# Mutating a nanobody against a Bacillaceae GAF domain protein

The starting design is a 123-residue nanobody that rests all three CDR loops on a GAF domain-containing protein from Bacillaceae.

Target sequence: MYSMDMDNLYNQTYMKQACEQLQETIECDFVGLAFQESKGPNIGWKFASGNSNDKYERITLRYGKGIAGRVLSTGRPMEIKYFPQNILGKALEYPILLAEKLIYAYALPILINGIPKGVLLVGFRSETCISDDEKKLVEKAANDLIKFLTMEKL

Starting nanobody: EVKLVESGGGLVQPGGSLRLSCAASGGIYILRRAGWYRQTPGKQRDLVADISRLGKTNYGDSVKGRFTISRDNTKNTVYLQMNSLKPEDTAVYYCARAVSGLSPLREEDYDYWGQGTQVTVSS

Predicted structure:
Amino acid sequence: MYSMDMDNLYNQTYMKQACEQLQETIECDFVGLAFQESKGPNIGWKFASGNSNDKYERITLRYGKGIAGRVLSTGRPMEIKYFPQNILGKALEYPILLAEKLIYAYALPILINGIPKGVLLVGFRSETCISDDEKKLVEKAANDLIKFLTMEKL
Amino acid sequence: EVKLVESGGGLVQPGGSLRLSCAASGGIYILRRAGWYRQTPGKQRDLVADISRLGKTNYGDSVKGRFTISRDNTKNTVYLQMNSLKPEDTAVYYCARAVSGLSPLREEDYDYWGQGTQVTVSS
């Protein structure tokens, strides 16, 4: 039985559109939005834009593991410039980068009531350097998601 | 150090065609914004065409329908196909590239410029 959860259709639409709009604005290859599950230590990728397949839906991570797990545990942005070189740990610990063939990734925490509960990631399938202005747009997208998630009850 | 090398300019008769190339070397990453500008002596540079990383294009009004900008990201190279050339197209053509992928269309937002390649359209 597929659990449910609830995904309010309005909320799902907003989240998917936010990923698509960010991807269009910075023209990255991939945008992903991951959340910590309400029960247990697991982190899953819930929304994506530019994904090459549906493997992202099956990725499960824990705190401190992979890019999403490390961003949630530290509460700080993480940048990988040339995956799989110069990374913490081994490439197999970064399944989203493997599944989507990302070379570059920039990931930010999404804070719900001051606590990291989600991760917004942008990625490129080529060697990339993004500007400070582009990082600010990713930060604005994360902040807009925070506002939506903390204010939206209706 | 990033260096842009333009090629493909030259002398051509009216109605003819040329293809300009702009290859980037010396960098470890793709230059995401790209454009071609042209300049006649004593005048400001004019936008000819620009292209985003994913292929969204804009053209100056005087070249629409005759010129096509394209890119090959695997070679970090940008092209300008110029068809139906007119004497008014005579100018030095400059390749412009930027690291940022944001789509400002302003000349001053480009980080790198080629040395220019002469295109001359005359009988």

Numbering runs sequentially along each chain and follows no antibody scheme. All structures and effects reported here are computed predictions, not measurements.

In CDR1, Tyr29 lies along the target loop from Glu127 to Cys129, and Arg32 forms a salt bridge with target Glu134. CDR2 gathers around target Glu27, with its Arg53 pairing with target Asp29. In CDR3, Val99 touches target Cys129, while Gly101 and Leu102 meet the helix carrying Glu134. All mutations are in the nanobody.

## 1. Gly101 to Leu and Leu102 to Thr

The Gly101 backbone hydrogen-bonds to target Glu134, and Leu102 rests against target Asp133, Glu134 and Leu137. With both mutations, predicted affinity decreases.

The nanobody shifts: Leu101 touches target Glu134 and Leu137 without the hydrogen bond, and Thr102 finds no lasting partner. Moving the leucine one place earlier apparently cannot replace the original arrangement.

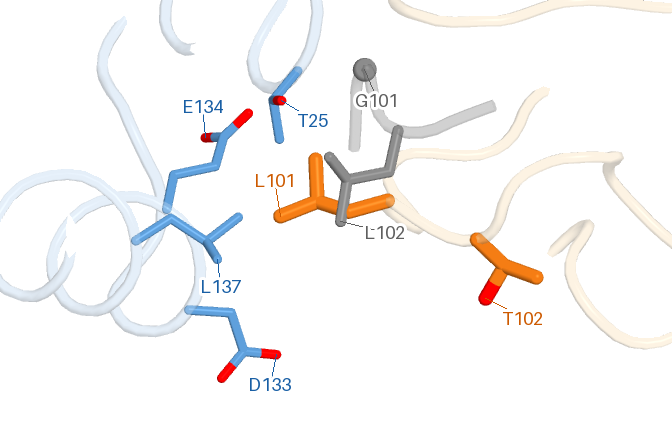
Gly101 to Leu and Leu102 to Thr near target Asp133, Glu134 and Leu137, with the old binder overlaid on the new pose, old side chains gray, new ones orange and target residues blue. These views use one predicted model apiece and draw its polar contacts as dashes; the text goes by what most predictions agree on, which may be fewer bonds.

## 2. Leu54 to Tyr and Leu102 to Asn

Leu54 holds target Glu27 through packing and a backbone hydrogen bond, and Leu102 covers the target helix. The predicted effect on binding, judged against the baseline, is a large reduction.

No reliable binding geometry emerges, so contacts cannot explain the loss or assign it to either mutation.

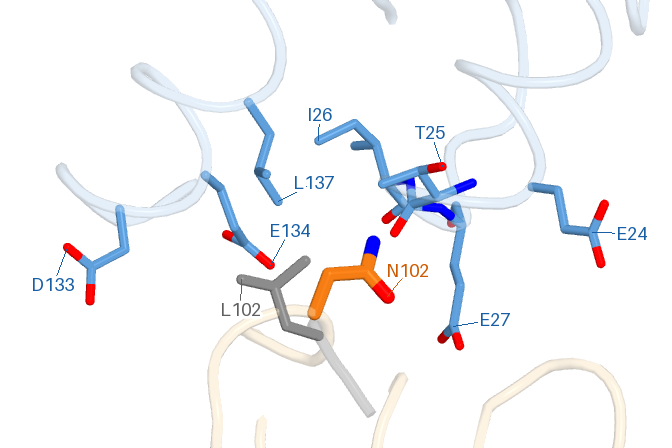
Leu102 to Asn, with target Asp133, Glu134 and Leu137.

## 3. Gly101 to Ser

Gly101 meets target Glu134 through its backbone. With serine here, the modelled interface is plausibly less stable.

Ser101 keeps that hydrogen bond and adds another to the same glutamate, so the contacts do not explain the decline. The loop may need glycine's small size or backbone freedom.

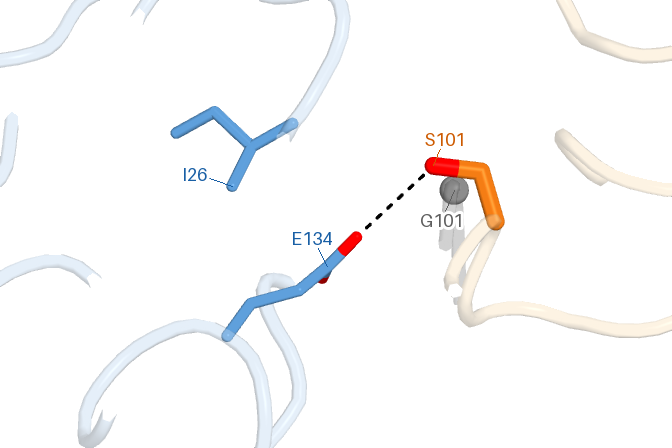
Gly101 to Ser, with target Ile26 and Glu134.

## 4. Arg53 to Leu

Arg53 pairs with target Asp29, leans on Phe124 and hydrogen-bonds twice with Glu27. If it becomes leucine, the baseline is expected to be the better binder.

Leu53 retains only its backbone bond to target Glu27, and nanobody Arg32 and Val99 lose contacts with target Cys129. This acidic patch probably favors a long, positive side chain.

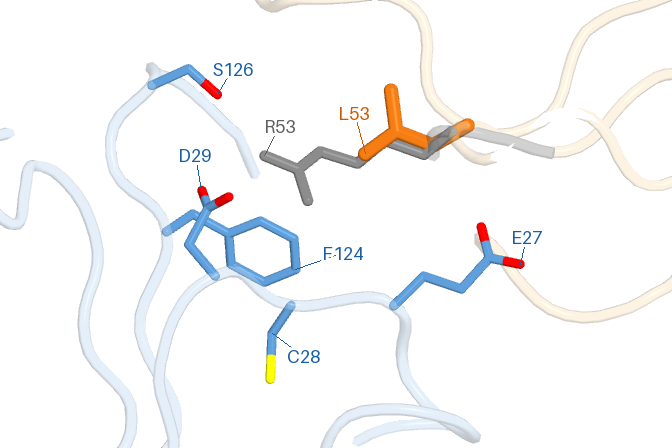
Arg53 to Leu, with target Glu27, Asp29 and Phe124.

## 5. Tyr29 to Leu and Leu102 to Tyr

Tyr29 spans target Glu127 to Cys129, and Leu102 reaches target Asp133, Glu134 and Leu137. After this exchange, predicted affinity falls sharply.

Leu29 misses target Cys129. Tyr102 gains a backbone bond to target Glu134 but leaves Leu137, and Arg53 comes off target Phe124. Lost hydrophobic contact is a likely cause, though either mutation could be responsible.

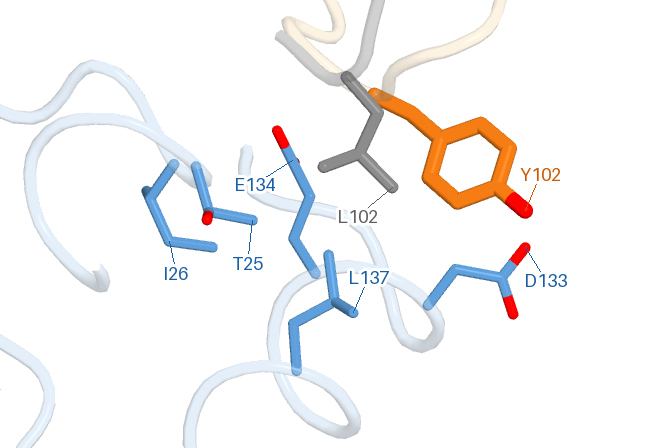
Leu102 to Tyr, with target Asp133, Glu134 and Leu137.

## 6. Ile28 to Val

Ile28 only grazes target Glu127. The computed effect of shortening it is an improvement in binding, and Val28 enters the baseline.

Valine makes no steady contact itself. Nearby, Leu31 gains target Thr128 and Cys129, and Arg32 bonds to the backbone of target Ile26, while Tyr29 and Arg53 each give up a contact. The benefit seems indirect, perhaps from CDR1 settling differently.

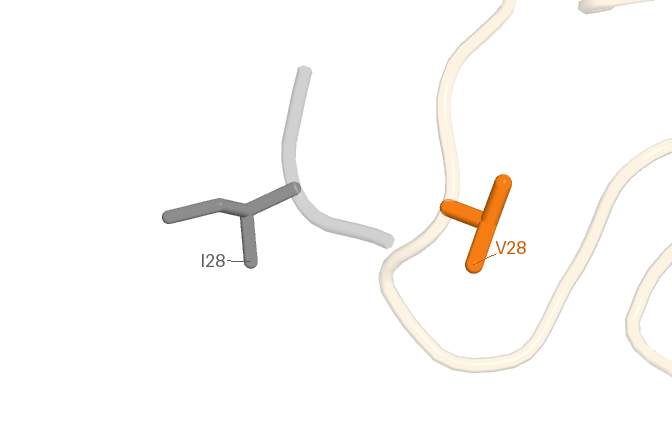
Ile28 to Val, with the old binder overlaid on the new pose and no target residue near enough to draw.

## 7. Arg53 to Tyr and Gly101 to Thr

Arg53 engages target Glu27, Asp29 and Phe124, while Gly101 bonds to target Glu134. The modelled interface after these mutations is much less stable.

The pose moves. Tyr53 hydrogen-bonds to target Asp29 and Ser126 but cannot form the salt bridge, and Thr101 only brushes target Glu134. The new contacts apparently fail to repay these losses.

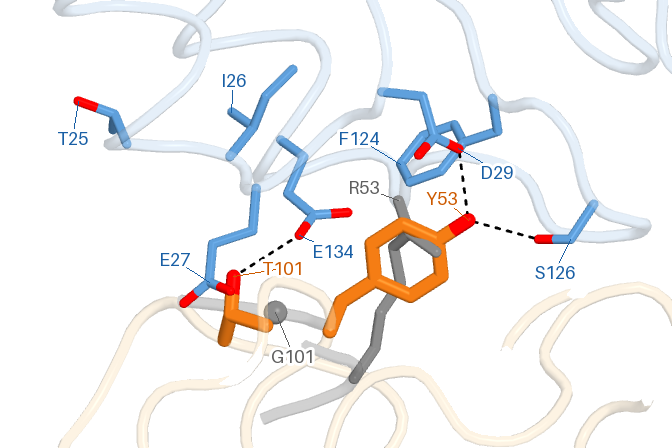
Arg53 to Tyr and Gly101 to Thr, with target Glu27, Asp29, Phe124, Ser126 and Glu134.

## 8. Leu54 to Phe and Val99 to Leu

Leu54 sits against target Glu27, and Val99 against target Cys129. With both enlarged, the baseline is predicted to be outperformed, and both mutations are carried forward alongside Val28.

Each new residue keeps the same partner, while Tyr29 takes over from Leu31 along the target loop. The larger hydrophobic groups may fill the interface better, but their contributions cannot be separated.

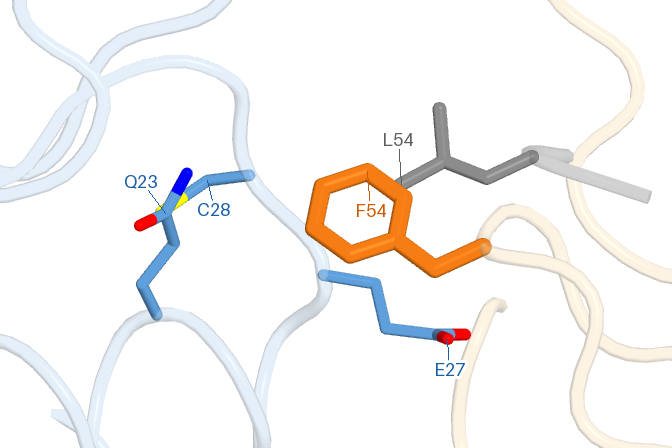
Leu54 to Phe, with target Gln23, Glu27 and Cys28.

## 9. Tyr29 to Trp and Phe54 to Tyr

Tyr29 lines target Glu127 to Cys129, and Phe54 covers target Glu27. In this variant, affinity is expected to drop steeply.

Tyr54 adds contacts with target Glu24 and Cys28, but Trp29 scarcely reaches target Glu127, and Ile30 loses its backbone bond to that residue. The bulky indole may unseat CDR1, although it is not tested alone.

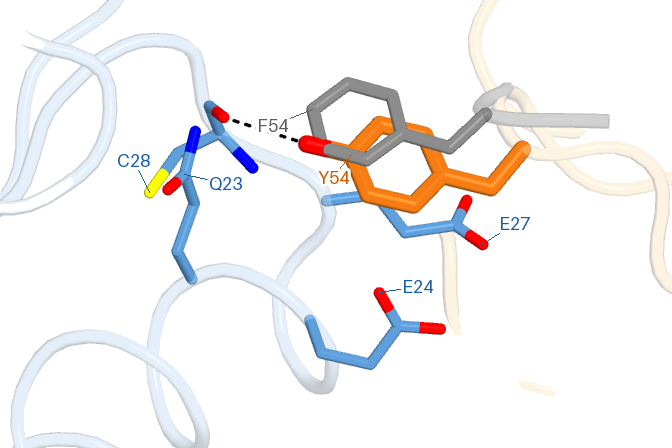
Phe54 to Tyr, with target Glu24, Glu27 and Cys28.

## 10. Tyr29 to Ile

The Tyr29 side chain lies across target Glu127, Thr128 and Cys129. Against the baseline, the predicted effect of isoleucine is reduced binding.

Ile29 touches the same residues, but Arg32 leaves target Thr128 and Leu99 leaves target Cys129. Tyrosine's flat, moderately sized ring may support the surrounding packing better than a branched chain does.

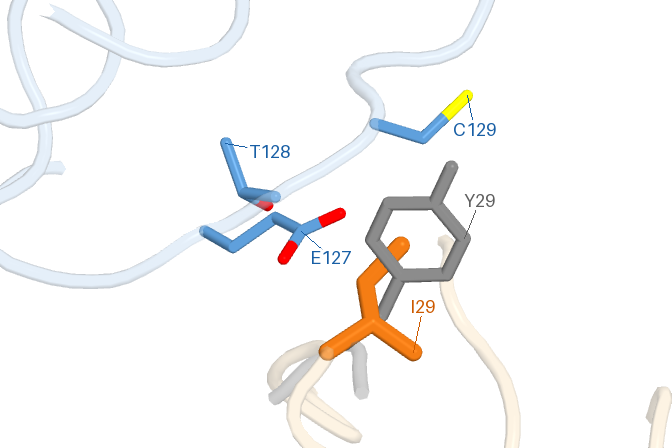
Tyr29 to Ile, with target Glu127, Thr128 and Cys129.

## 11. Ile30 to Gly

Ile30 nestles against target Phe124 and Thr128 and bonds backbone to backbone with Glu127. Without its side chain, the computed interface is far less stable.

Only the backbone bond survives, and Tyr29, Arg32 and Lys56 of the nanobody also lose contacts. Glycine probably leaves a gap and loosens the loop.

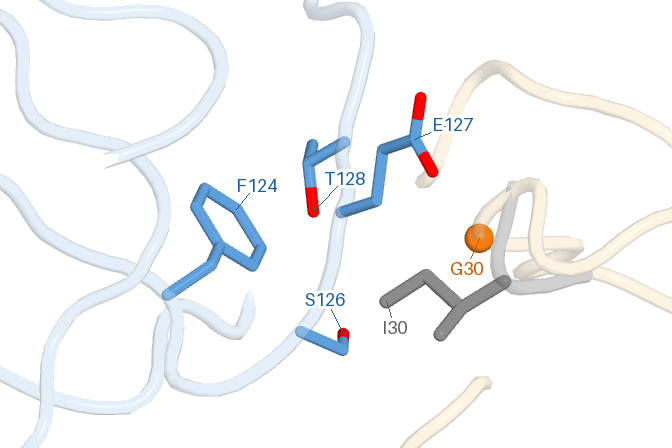
Ile30 to Gly, with target Phe124, Glu127 and Thr128.

## 12. Val28 to Leu and Arg32 to Lys

Val28 skims target Glu127, while Arg32 contacts target Phe124, Thr128, Cys129 and Glu134. If both change, the baseline is predicted to be much the better binder.

Leu28 settles against target Glu127. Lys32 keeps the salt bridge and hydrogen bond but loses the packing, and Leu99 parts from target Cys129. Charge alone may be insufficient at position 32, though Leu28 could also contribute.

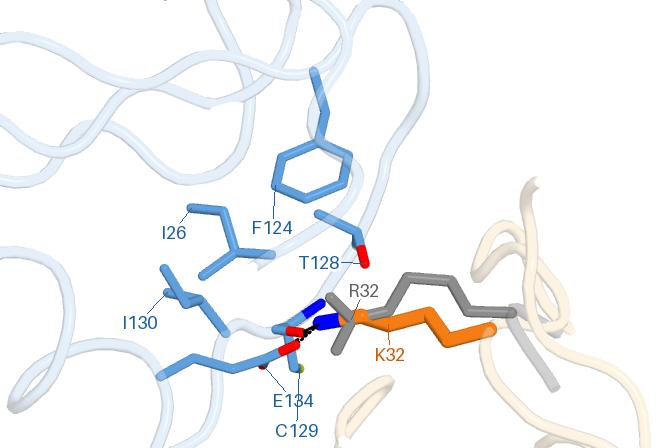
Arg32 to Lys, with target Phe124, Thr128, Cys129 and Glu134.

## 13. Arg32 to Lys and Phe54 to Tyr

Arg32 links target Phe124, Thr128 and Cys129 with Glu134, and Phe54 rests on target Glu27. With this pair of mutations, predicted affinity declines.

Most contacts persist, and Lys32 and Tyr54 add hydrogen bonds to target Thr128 and Cys28, respectively. The contacts therefore offer no clear explanation.

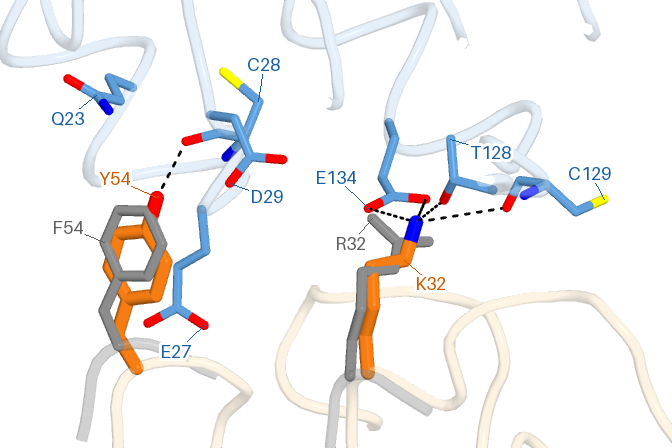
Arg32 to Lys and Phe54 to Tyr, with target Glu27, Cys28, Thr128 and Glu134.

## 14. Ile30 to Ser

Ile30 supplies nonpolar contact with target Phe124 and Thr128. The computed effect of serine on binding is about neutral, and the baseline keeps isoleucine.

Ser30 preserves the backbone bond and adds hydrogen bonds to target Ser126 and the Glu127 backbone. These may offset the lost packing in a way glycine cannot.

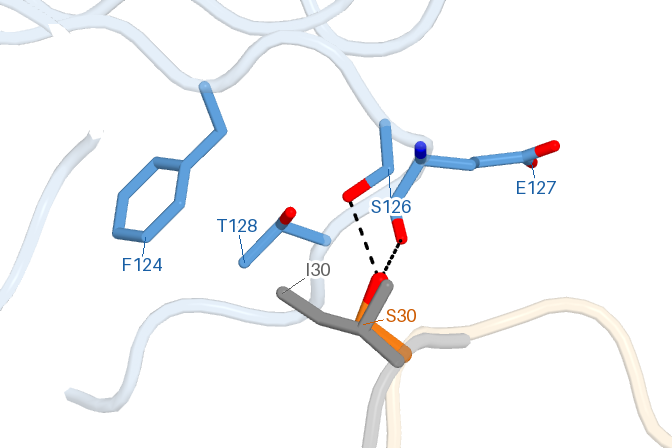
Ile30 to Ser, with target Phe124, Ser126, Glu127 and Thr128.

## 15. Arg32 to Lys and Arg53 to Tyr

These arginines form salt bridges with target Glu134 and Asp29, respectively. After their replacement, the modelled interface is plausibly less stable.

Lys32 keeps its bridge but loses the bond to target Cys129. Tyr53 has no bridge to target Asp29, and Ile30 loses its packing. A new salt bridge from Lys56 to target Glu27 seems insufficient compensation.

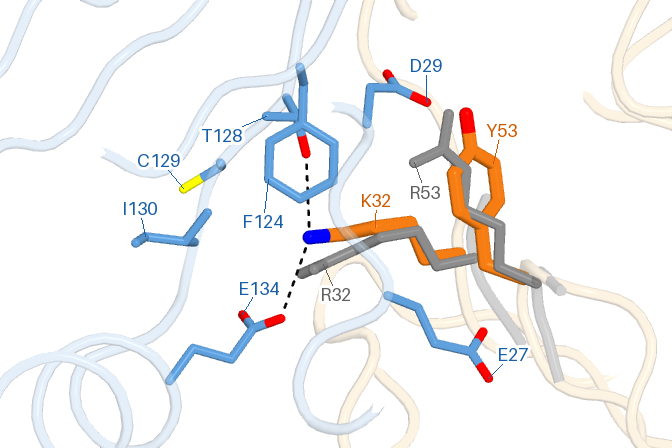
Arg32 to Lys and Arg53 to Tyr, with target Glu27, Asp29, Phe124 and Glu134.

## 16. Arg32 to Tyr and Leu102 to Asn

Both original residues touch target Glu134, Arg32 by charge pairing and Leu102 by packing. With both replaced, affinity is predicted to decrease greatly.

The nanobody's placement is too uncertain to read contacts from. Removing a positive charge and a hydrophobic group together may release the target helix.

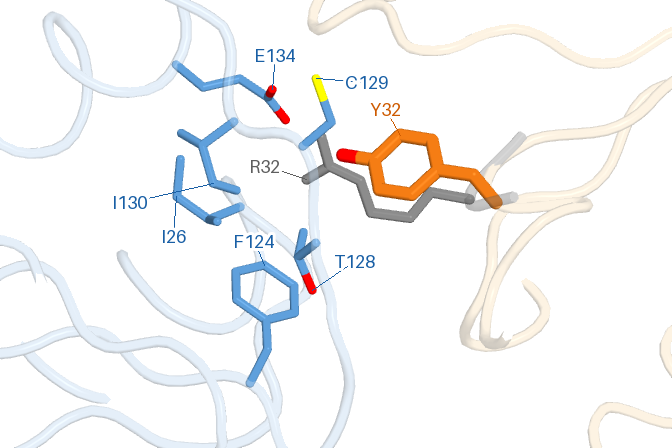
Arg32 to Tyr, with the variant overlaid on the earlier pose beside target Phe124, Cys129 and Glu134.

## 17. Val28 to Ile

Val28 makes only glancing contact with target Glu127. With the original isoleucine restored, the variant is expected to roughly match the baseline as a binder, so Val28 stays.

Ile28 rests against that glutamate without evident benefit. Valine's earlier advantage may depend on the rest of the design.

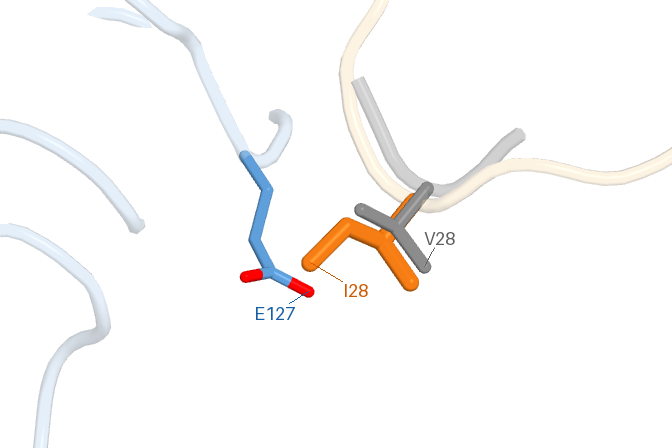
Val28 to Ile, with target Glu127.

## The resulting design

The best design combines Ile28 to Val, Leu54 to Phe and Val99 to Leu. It is predicted to bind far better than the start, with a confidently modelled interface.

Final nanobody: EVKLVESGGGLVQPGGSLRLSCAASGGVYILRRAGWYRQTPGKQRDLVADISRFGKTNYGDSVKGRFTISRDNTKNTVYLQMNSLKPEDTAVYYCARALSGLSPLREEDYDYWGQGTQVTVSS

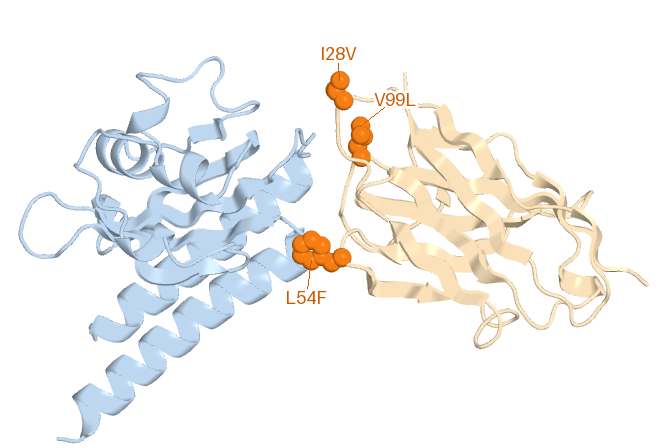
The final complex, with the target pale blue, the nanobody pale orange and side chains that differ from the start as orange spheres.

## What the target asks of a binder

The predictions favor positive side chains facing this acidic site: Arg32 at target Glu134 and Arg53 at target Asp29, both also leaning on target Phe124. Lys56, never mutated, adds a salt bridge to target Glu24.

Around these charges, they favor Tyr29 along the target loop, either isoleucine packing or serine hydrogen bonds at position 30, and glycine at 101. Hydrophobic Phe54, Leu99 and Leu102 complete the interface, although these positions, like 32, are only ever changed in pairs. Position 28 accepts valine or isoleucine in the final setting.

The predictions argue against replacing either arginine, removing the side chain at 30 or adding one at 101. Variants with Tyr54 or a more polar residue at 102 also fare worse, and an extra hydrogen bond is no guarantee of better predicted binding.